# Substitutions in a minibinder against a LuxR-family regulator

An isoleucine on one of the target's helices sits at the center of this site, where side chains from the first and third helices of a 66-residue minibinder converge. The target is a bacterial two-component transcriptional regulator of the LuxR family. All structures here are modeled, so every effect on binding is a prediction, not a measurement.

Target sequence: MEVQADMKRIRVLLLDDHILFREGLSRLLQSEPDFEIVGVCGTSAEAIEILSRGPVDVVLLDFDLGEDHGSQLISAARGGGYSGKILMVTAGMSAAESSIALKLGASGIFLKHSPPDALVNAIRLVVSGVVWVDERVIQLIADAVNQPEDQEGHKRLTEREEQVLQAVFEGLTNKETAARLGVTEGAVKATLQHLFQKTGVRTRSQLVRVAIEGSRRTGRRF

Starting binder: SFPMEVFVMFIRGEITYEELERYYEASYREYEEMKARGEDVREMERLLRAVKKLLKGVKKKLERAQ

Backbone model:
């Protein structure tokens, strides 16, 4: 009602490596008078740089960043002191990926196939302090808890899985890991596939990130 | 609205199974009252259904662990 020329705008950082989606989303947000795009980038390193320069109210974070996984950014931003909101914007996330993102401090999860107007509303809600998660993601998590195979994505790593995870964390190749553990490369690869299934991640760097953040307690840098 | 924030608190380990169950029961009563008043409860109904399914799955896991 009493809006003046100095209306405070929601300062948005957009991180997505898909050029056309970035351009479309930028146009959508710029058409709204209460948004200001303070940065657009395609990598976590660029995003961290922008976050260090000034205030950002919300990061729109594409979970589907090629090798540079979106969960890694959540952890790095929080570790660097970013206390603003992080809204995941994704084509889809597994139940395990979704749970991990929320545990790491994501403020919500928005699915890209939803109408554009829904994204604008989700951003406003998240900035206002409301946790916003697409109901389909909630259903996915509930379904996963009830499936026998997906129950194990829940954290109980065998001794071999922990050894392989530690080696991956240290930067060892599969060959080096096999030599350290006294097993074949094939055994290491099979163990990695079980780790991917249990943790719900898609790459080695995502796996390292999950291991680091999954062992930390809540409240460190949120 | 209630179930969204409570669901996420449970995922983060900030509330227990028993606390989630109590919130669910309170929300279900509210849902029934809203429905009786003719309010649109479709979104709330879907969310409560998902939370109920989660509670059942977690309960089974807790019972197996004993």

Each design is compared with the parent sequence, meaning the best one up to that point.

## The helix 1 arginine and the far end of helix 3

R12L+L54M is a far poorer predicted binder than the starting sequence. In the parent, binder R12 hydrogen-bonds to the backbone of target L102 and A106, while binder L54 rests against target A142 and V145. The variant cannot be placed reliably on the target, and neither substitution can be blamed alone.

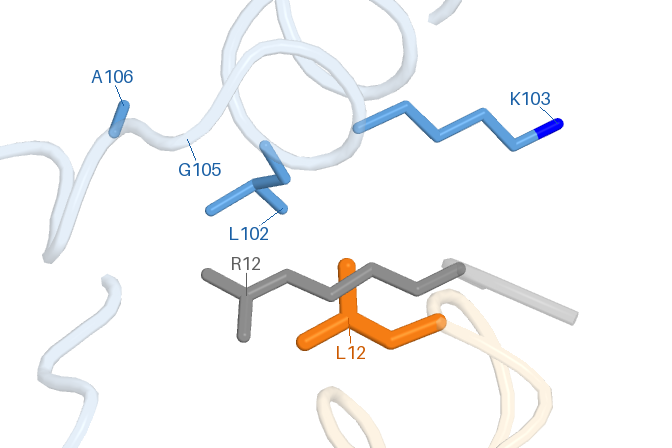
R12L is shown with the old side chain in gray, the new one in orange, and target L102, K103, G105 and A106 in blue. Only one of the repeated predictions is pictured each time, with dashes for its possible hydrogen bonds; the text counts only contacts that most of the models share.

R64S scores level with the parent, which is retained. Neither arginine nor serine keeps hold of the target from this spot near the end of helix 3.

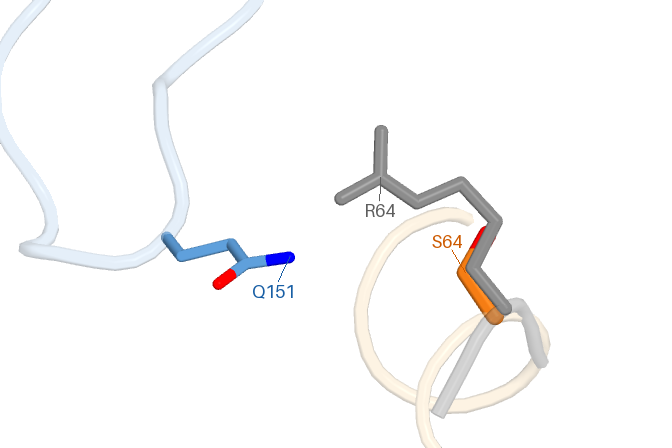
Binder substitution R64S is shown with target Q151.

R12I is disfavored by the calculation. Isoleucine lies against target L102 and K103, but its side chain cannot donate the hydrogen bonds that arginine makes to the target backbone. Nonpolar contact seems an inadequate replacement for them.

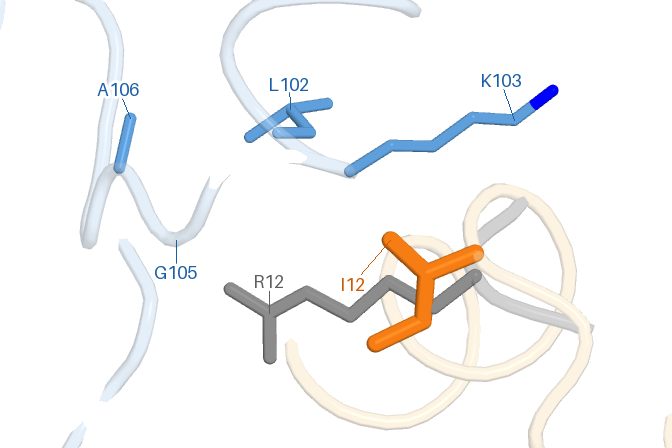
R12I is shown beside target L102, K103, G105 and A106.

## Along the target helix from I138 to V145

M4W is much less likely to bind, by the model. Binder M4 meets target I138, the central isoleucine, whereas tryptophan yields no dependable arrangement of the complex. A large, rigid ring may not fit where flexible methionine does.

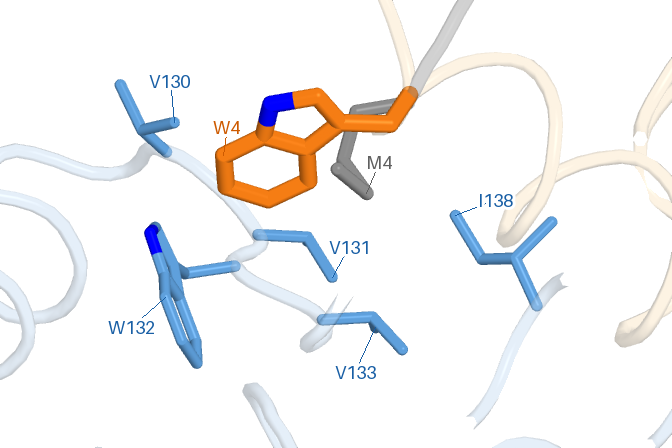
M4W is shown with target V130 through W132, V133 and I138.

G57A is a better predicted binder and becomes the parent sequence. Glycine only grazes target V145 and N146; alanine sits against V145 and forms a backbone hydrogen bond to N146. The added methyl group probably fills a small gap and may steady helix 3. Contacts also redistribute: binder M4, I11 and L54 reach target V131, I141 and I138, respectively, while binder F7 leaves target I141.

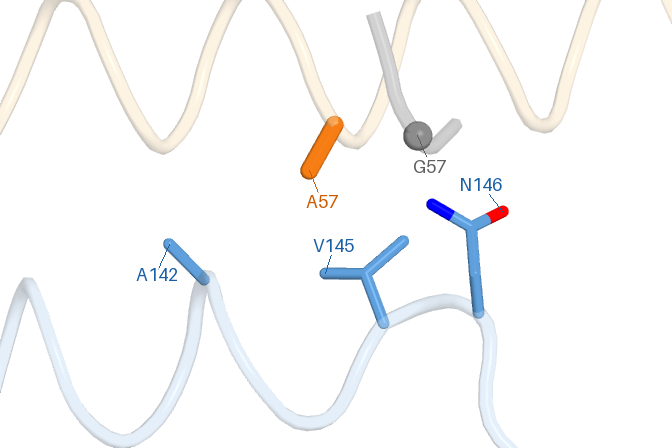
G57A is shown with target A142, V145 and N146.

L47K+R64Q leaves the score essentially unchanged and is not kept. Binder position 47 only skims target E135 with either side chain. Binder R64 now hydrogen-bonds to target N146, and glutamine gives up that bond, although a new one from binder K61 to the backbone of target V145 may compensate.

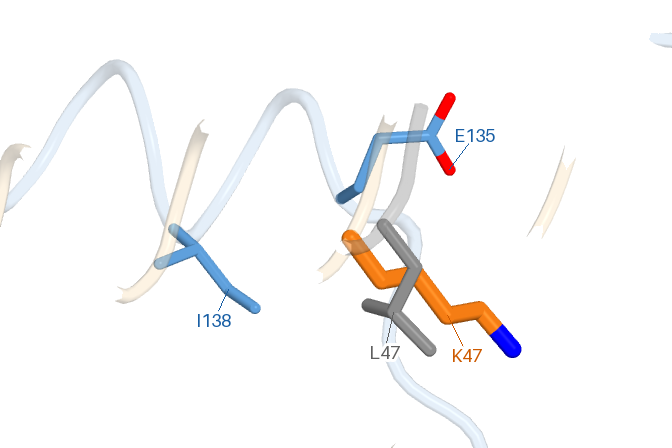
L47K is shown near target E135 and I138.

## The hydrophobic patch around target L102 and V131

With F7L, the design scores below the parent. Phenylalanine spans target L102, V133 and I138, but leucine reaches only I138. Binder I11 also loses target I141, and binder L54 loses target I138, suggesting that the ring supports the packing around it.

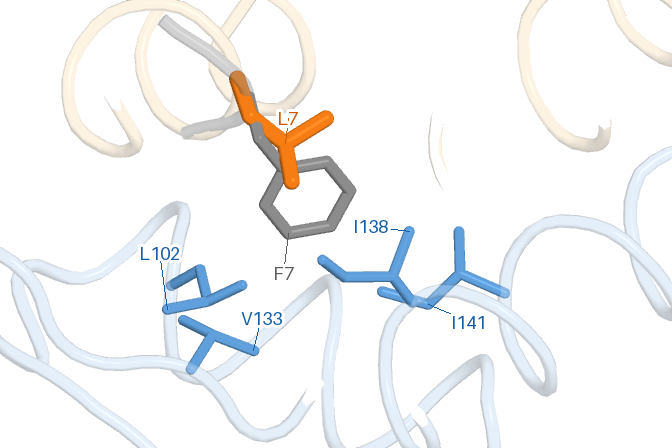
F7L is shown among target L102, V133, I138 and I141.

The calculation favors E5Q+L47I, and both substitutions join G57A in the parent sequence. Glutamine keeps glutamate's contact with target V131, isoleucine remains marginal to target E135, and binder V51 newly meets target I138. Removing a charge beside a nonpolar residue could help, as could adjusted packing along helix 3, but this design does not separate the two.

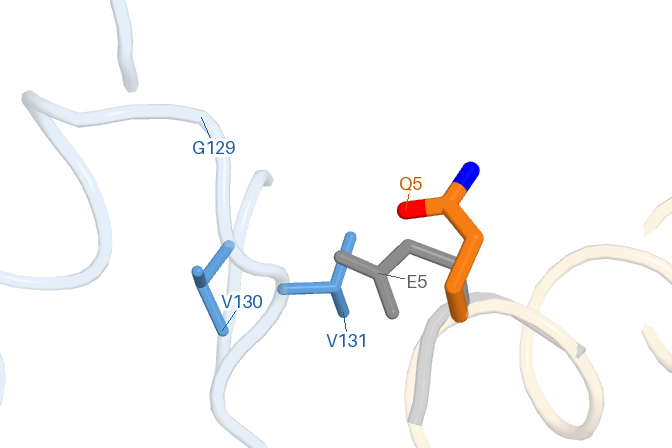
E5Q is shown beside target G129, V130 and V131.

## The polar edges of helix 3

R64Y is far inferior by the score. The arginine's hydrogen bond to target N146 disappears, and tyrosine finds no lasting partner. Binder A57 also loses its bond to N146, while binder V58 and M4 lose target V145 and V131, respectively. Because serine and glutamine are tolerated here in earlier parents, this wider disturbance is a likelier cause than the absence of arginine itself.

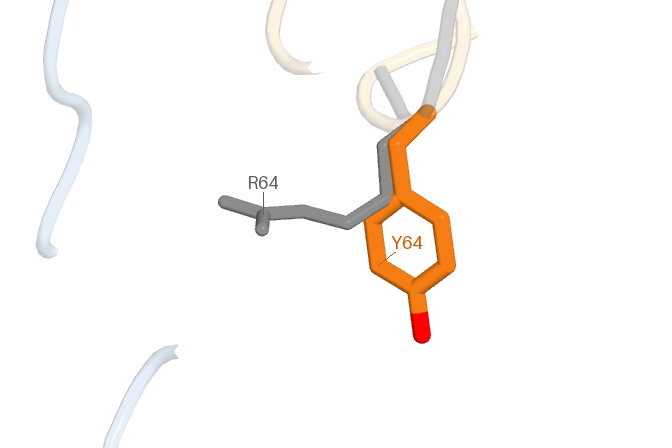
R64Y is shown with the old binder laid onto the new pose and no target residue near enough to draw.

R46A makes a much poorer predicted binder. Arginine lies along target E135 and forms a salt bridge with it, whereas short, neutral alanine only brushes E135 and Q139. Despite some new contacts elsewhere, binder I11 comes away from target L102 and K103, so the charge pair may help position the whole binder.

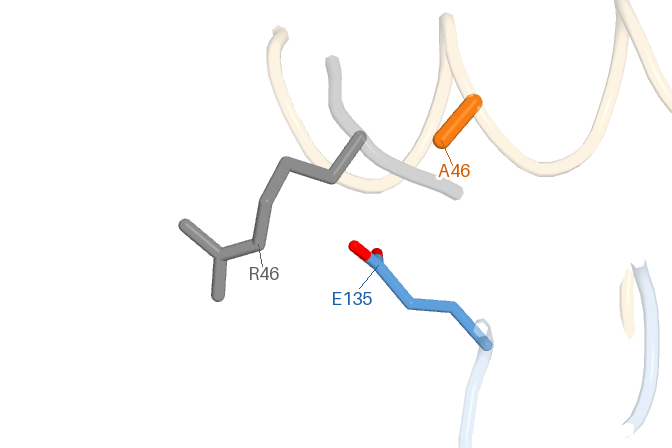
R46A is shown with target E135.

## The central interface and helix 2

V8S+L54F is less likely to bind, by the model. Serine retains valine's contact with target V131 but not with L102, and binder R12 loses its hydrogen bond to the backbone of that leucine. Phenylalanine keeps target A142 but trades I138 for I141 and V145. Either a polar group on the hydrophobic patch or extra bulk on helix 3 could be responsible.

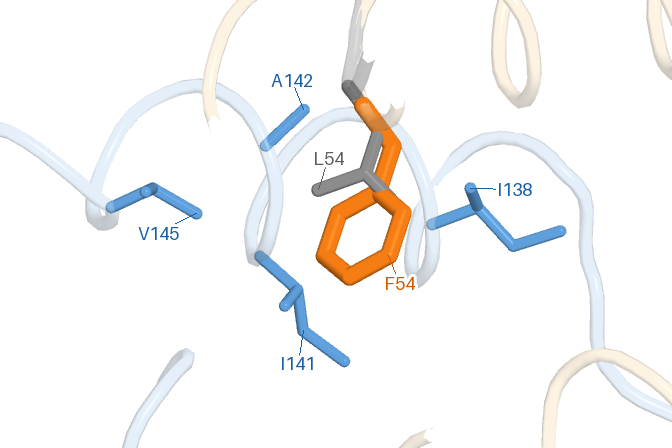
L54F is shown with target I138, I141, A142 and V145.

M34A is neither favored nor disfavored, so the parent stands. This helix 2 position makes no sustained contact with the target as methionine or as alanine.

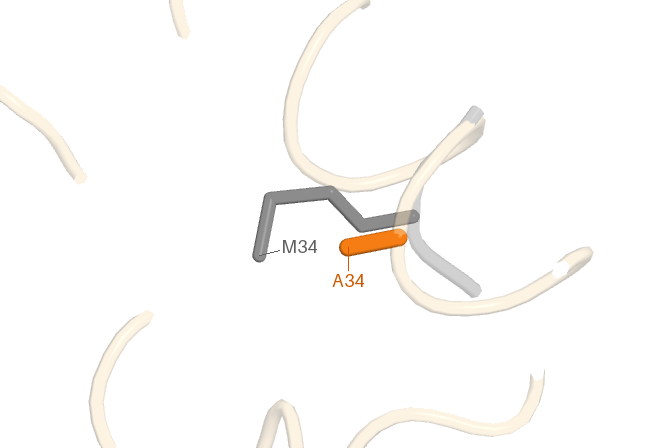
M34A is shown with no target residue close enough to draw.

## The start of helix 1 and the helix 3 lysine

Q5F+K61T scores far below the parent. Phenylalanine scarcely reaches target V131, which glutamine contacts, and threonine loses the lysine's contact with target V145. The binder shifts, bringing its E43 close to the likewise negative target E135. Lost packing and repulsion may both contribute, though neither substitution is tested alone.

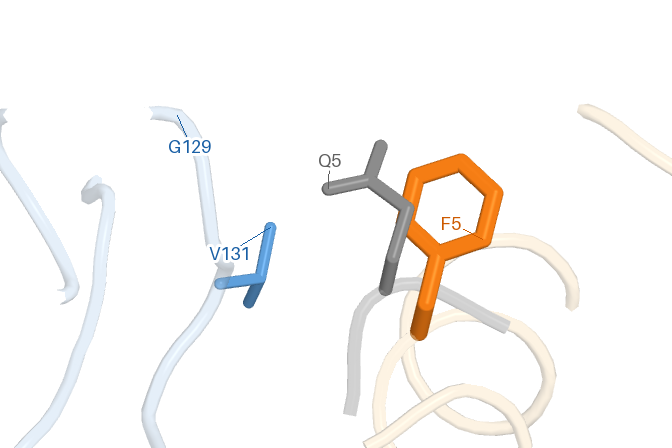
Q5F is shown near target G129 and V131.

Q5N is about as likely to bind as the parent, by the model, and is not adopted. The shorter amide still meets target V131, and binder I11 loses target L102 at no evident cost.

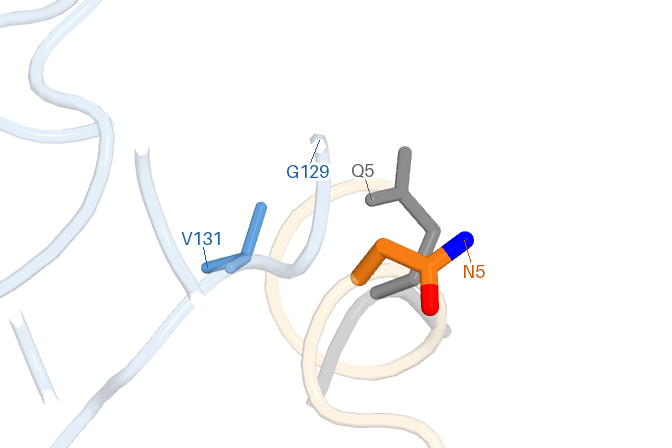
Q5N is shown beside target G129 and V131.

F7Y+K61F is strongly disfavored by the calculation. Tyrosine keeps target I138 but loses L102, while phenylalanine at binder position 61 contacts target V145 as lysine does. Binder I11 parts from target S99 and I141, and binder M4 from target V131. A hydroxyl in a nonpolar setting is a plausible cause, but K61F may share the responsibility.

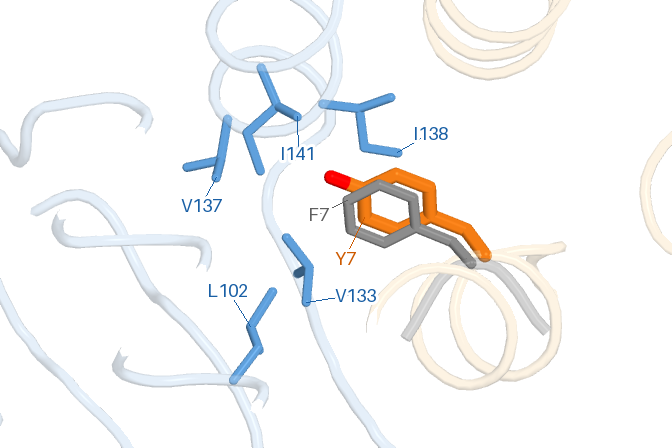
F7Y is shown among target L102, V133, V137, I138 and I141.

By the score, M4H is inferior to the parent. Methionine covers target V131, V133 and I138; histidine instead meets target W132 and V133 and hydrogen-bonds to the V133 backbone. That bond apparently does not repay the lost hydrophobic contact, which includes that of binder L54 with target I138.

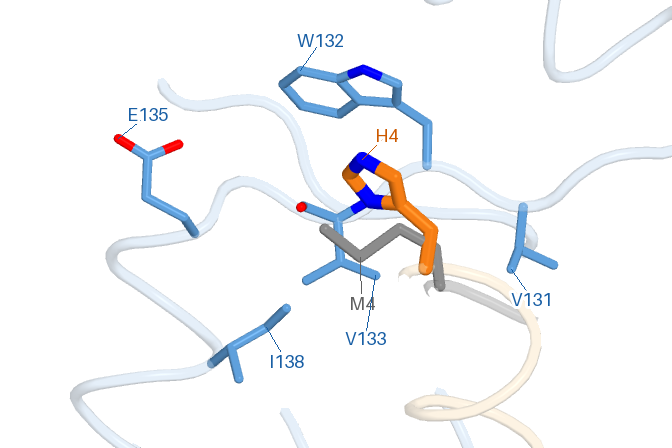
M4H is shown with target V131, W132, V133, E135 and I138.

Q5E+V6A scores on a par with the parent and is not carried forward. Glutamate still contacts target V131, and binder position 6 stays out of the interface, although binder M4 moves from target V131 and I138 toward W132. This tolerance of glutamate hints that L47I matters more in the earlier pair, but the accompanying V6A leaves that uncertain.

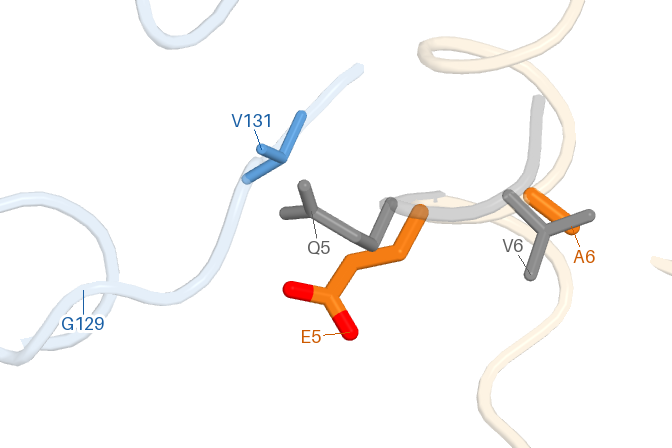
Q5E+V6A is shown with target G129 and V131.

## The whole interface

The best design overall is E5Q+L47I+G57A, a far better predicted binder than the starting sequence, with a confidently modeled interface.

Final sequence: SFPMQVFVMFIRGEITYEELERYYEASYREYEEMKARGEDVREMERILRAVKKLLKAVKKKLERAQ

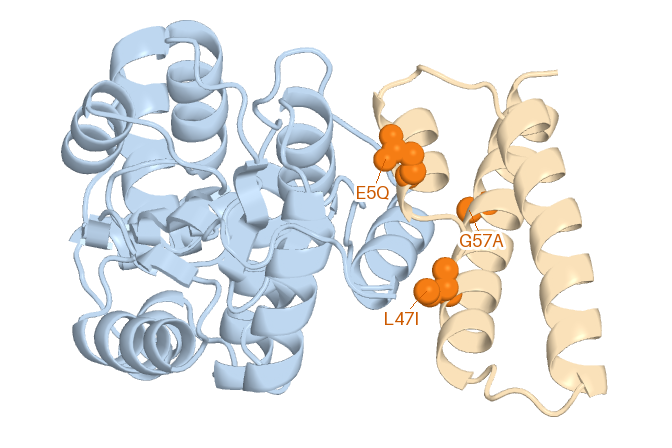
The final complex is shown with the target in pale blue, the binder in pale orange, and the side chains that differ from the start as orange spheres.

The predictions favor a closely fitted nonpolar face over target L102, V131, V133 and I138. Binder helix 1 supplies flexible M4, aromatic F7 and aliphatic V8 and I11. Helix 3 extends that face toward target A142 and V145 through A50, V51, L54, V58 and the long chain of K61, with alanine preferred to glycine at position 57.

At the edges, the calculation favors arginine at binder position 12 for hydrogen bonds to the target backbone, and at position 46 for a salt bridge with target E135. Binder K53 also pairs with target D143, though it is never varied. Binder position 5 accepts an amide or acidic side chain, and positions 6 and 34 tolerate alanine.

On the binder, the predictions argue against tryptophan or histidine at position 4, leucine at 7, tyrosine at 64, and nonpolar replacements for R12 or R46. Less certainly, since the evidence comes from paired substitutions, they also disfavor hydroxyl groups at 7 or 8, an aromatic ring at 5, and replacement of L54 or K61.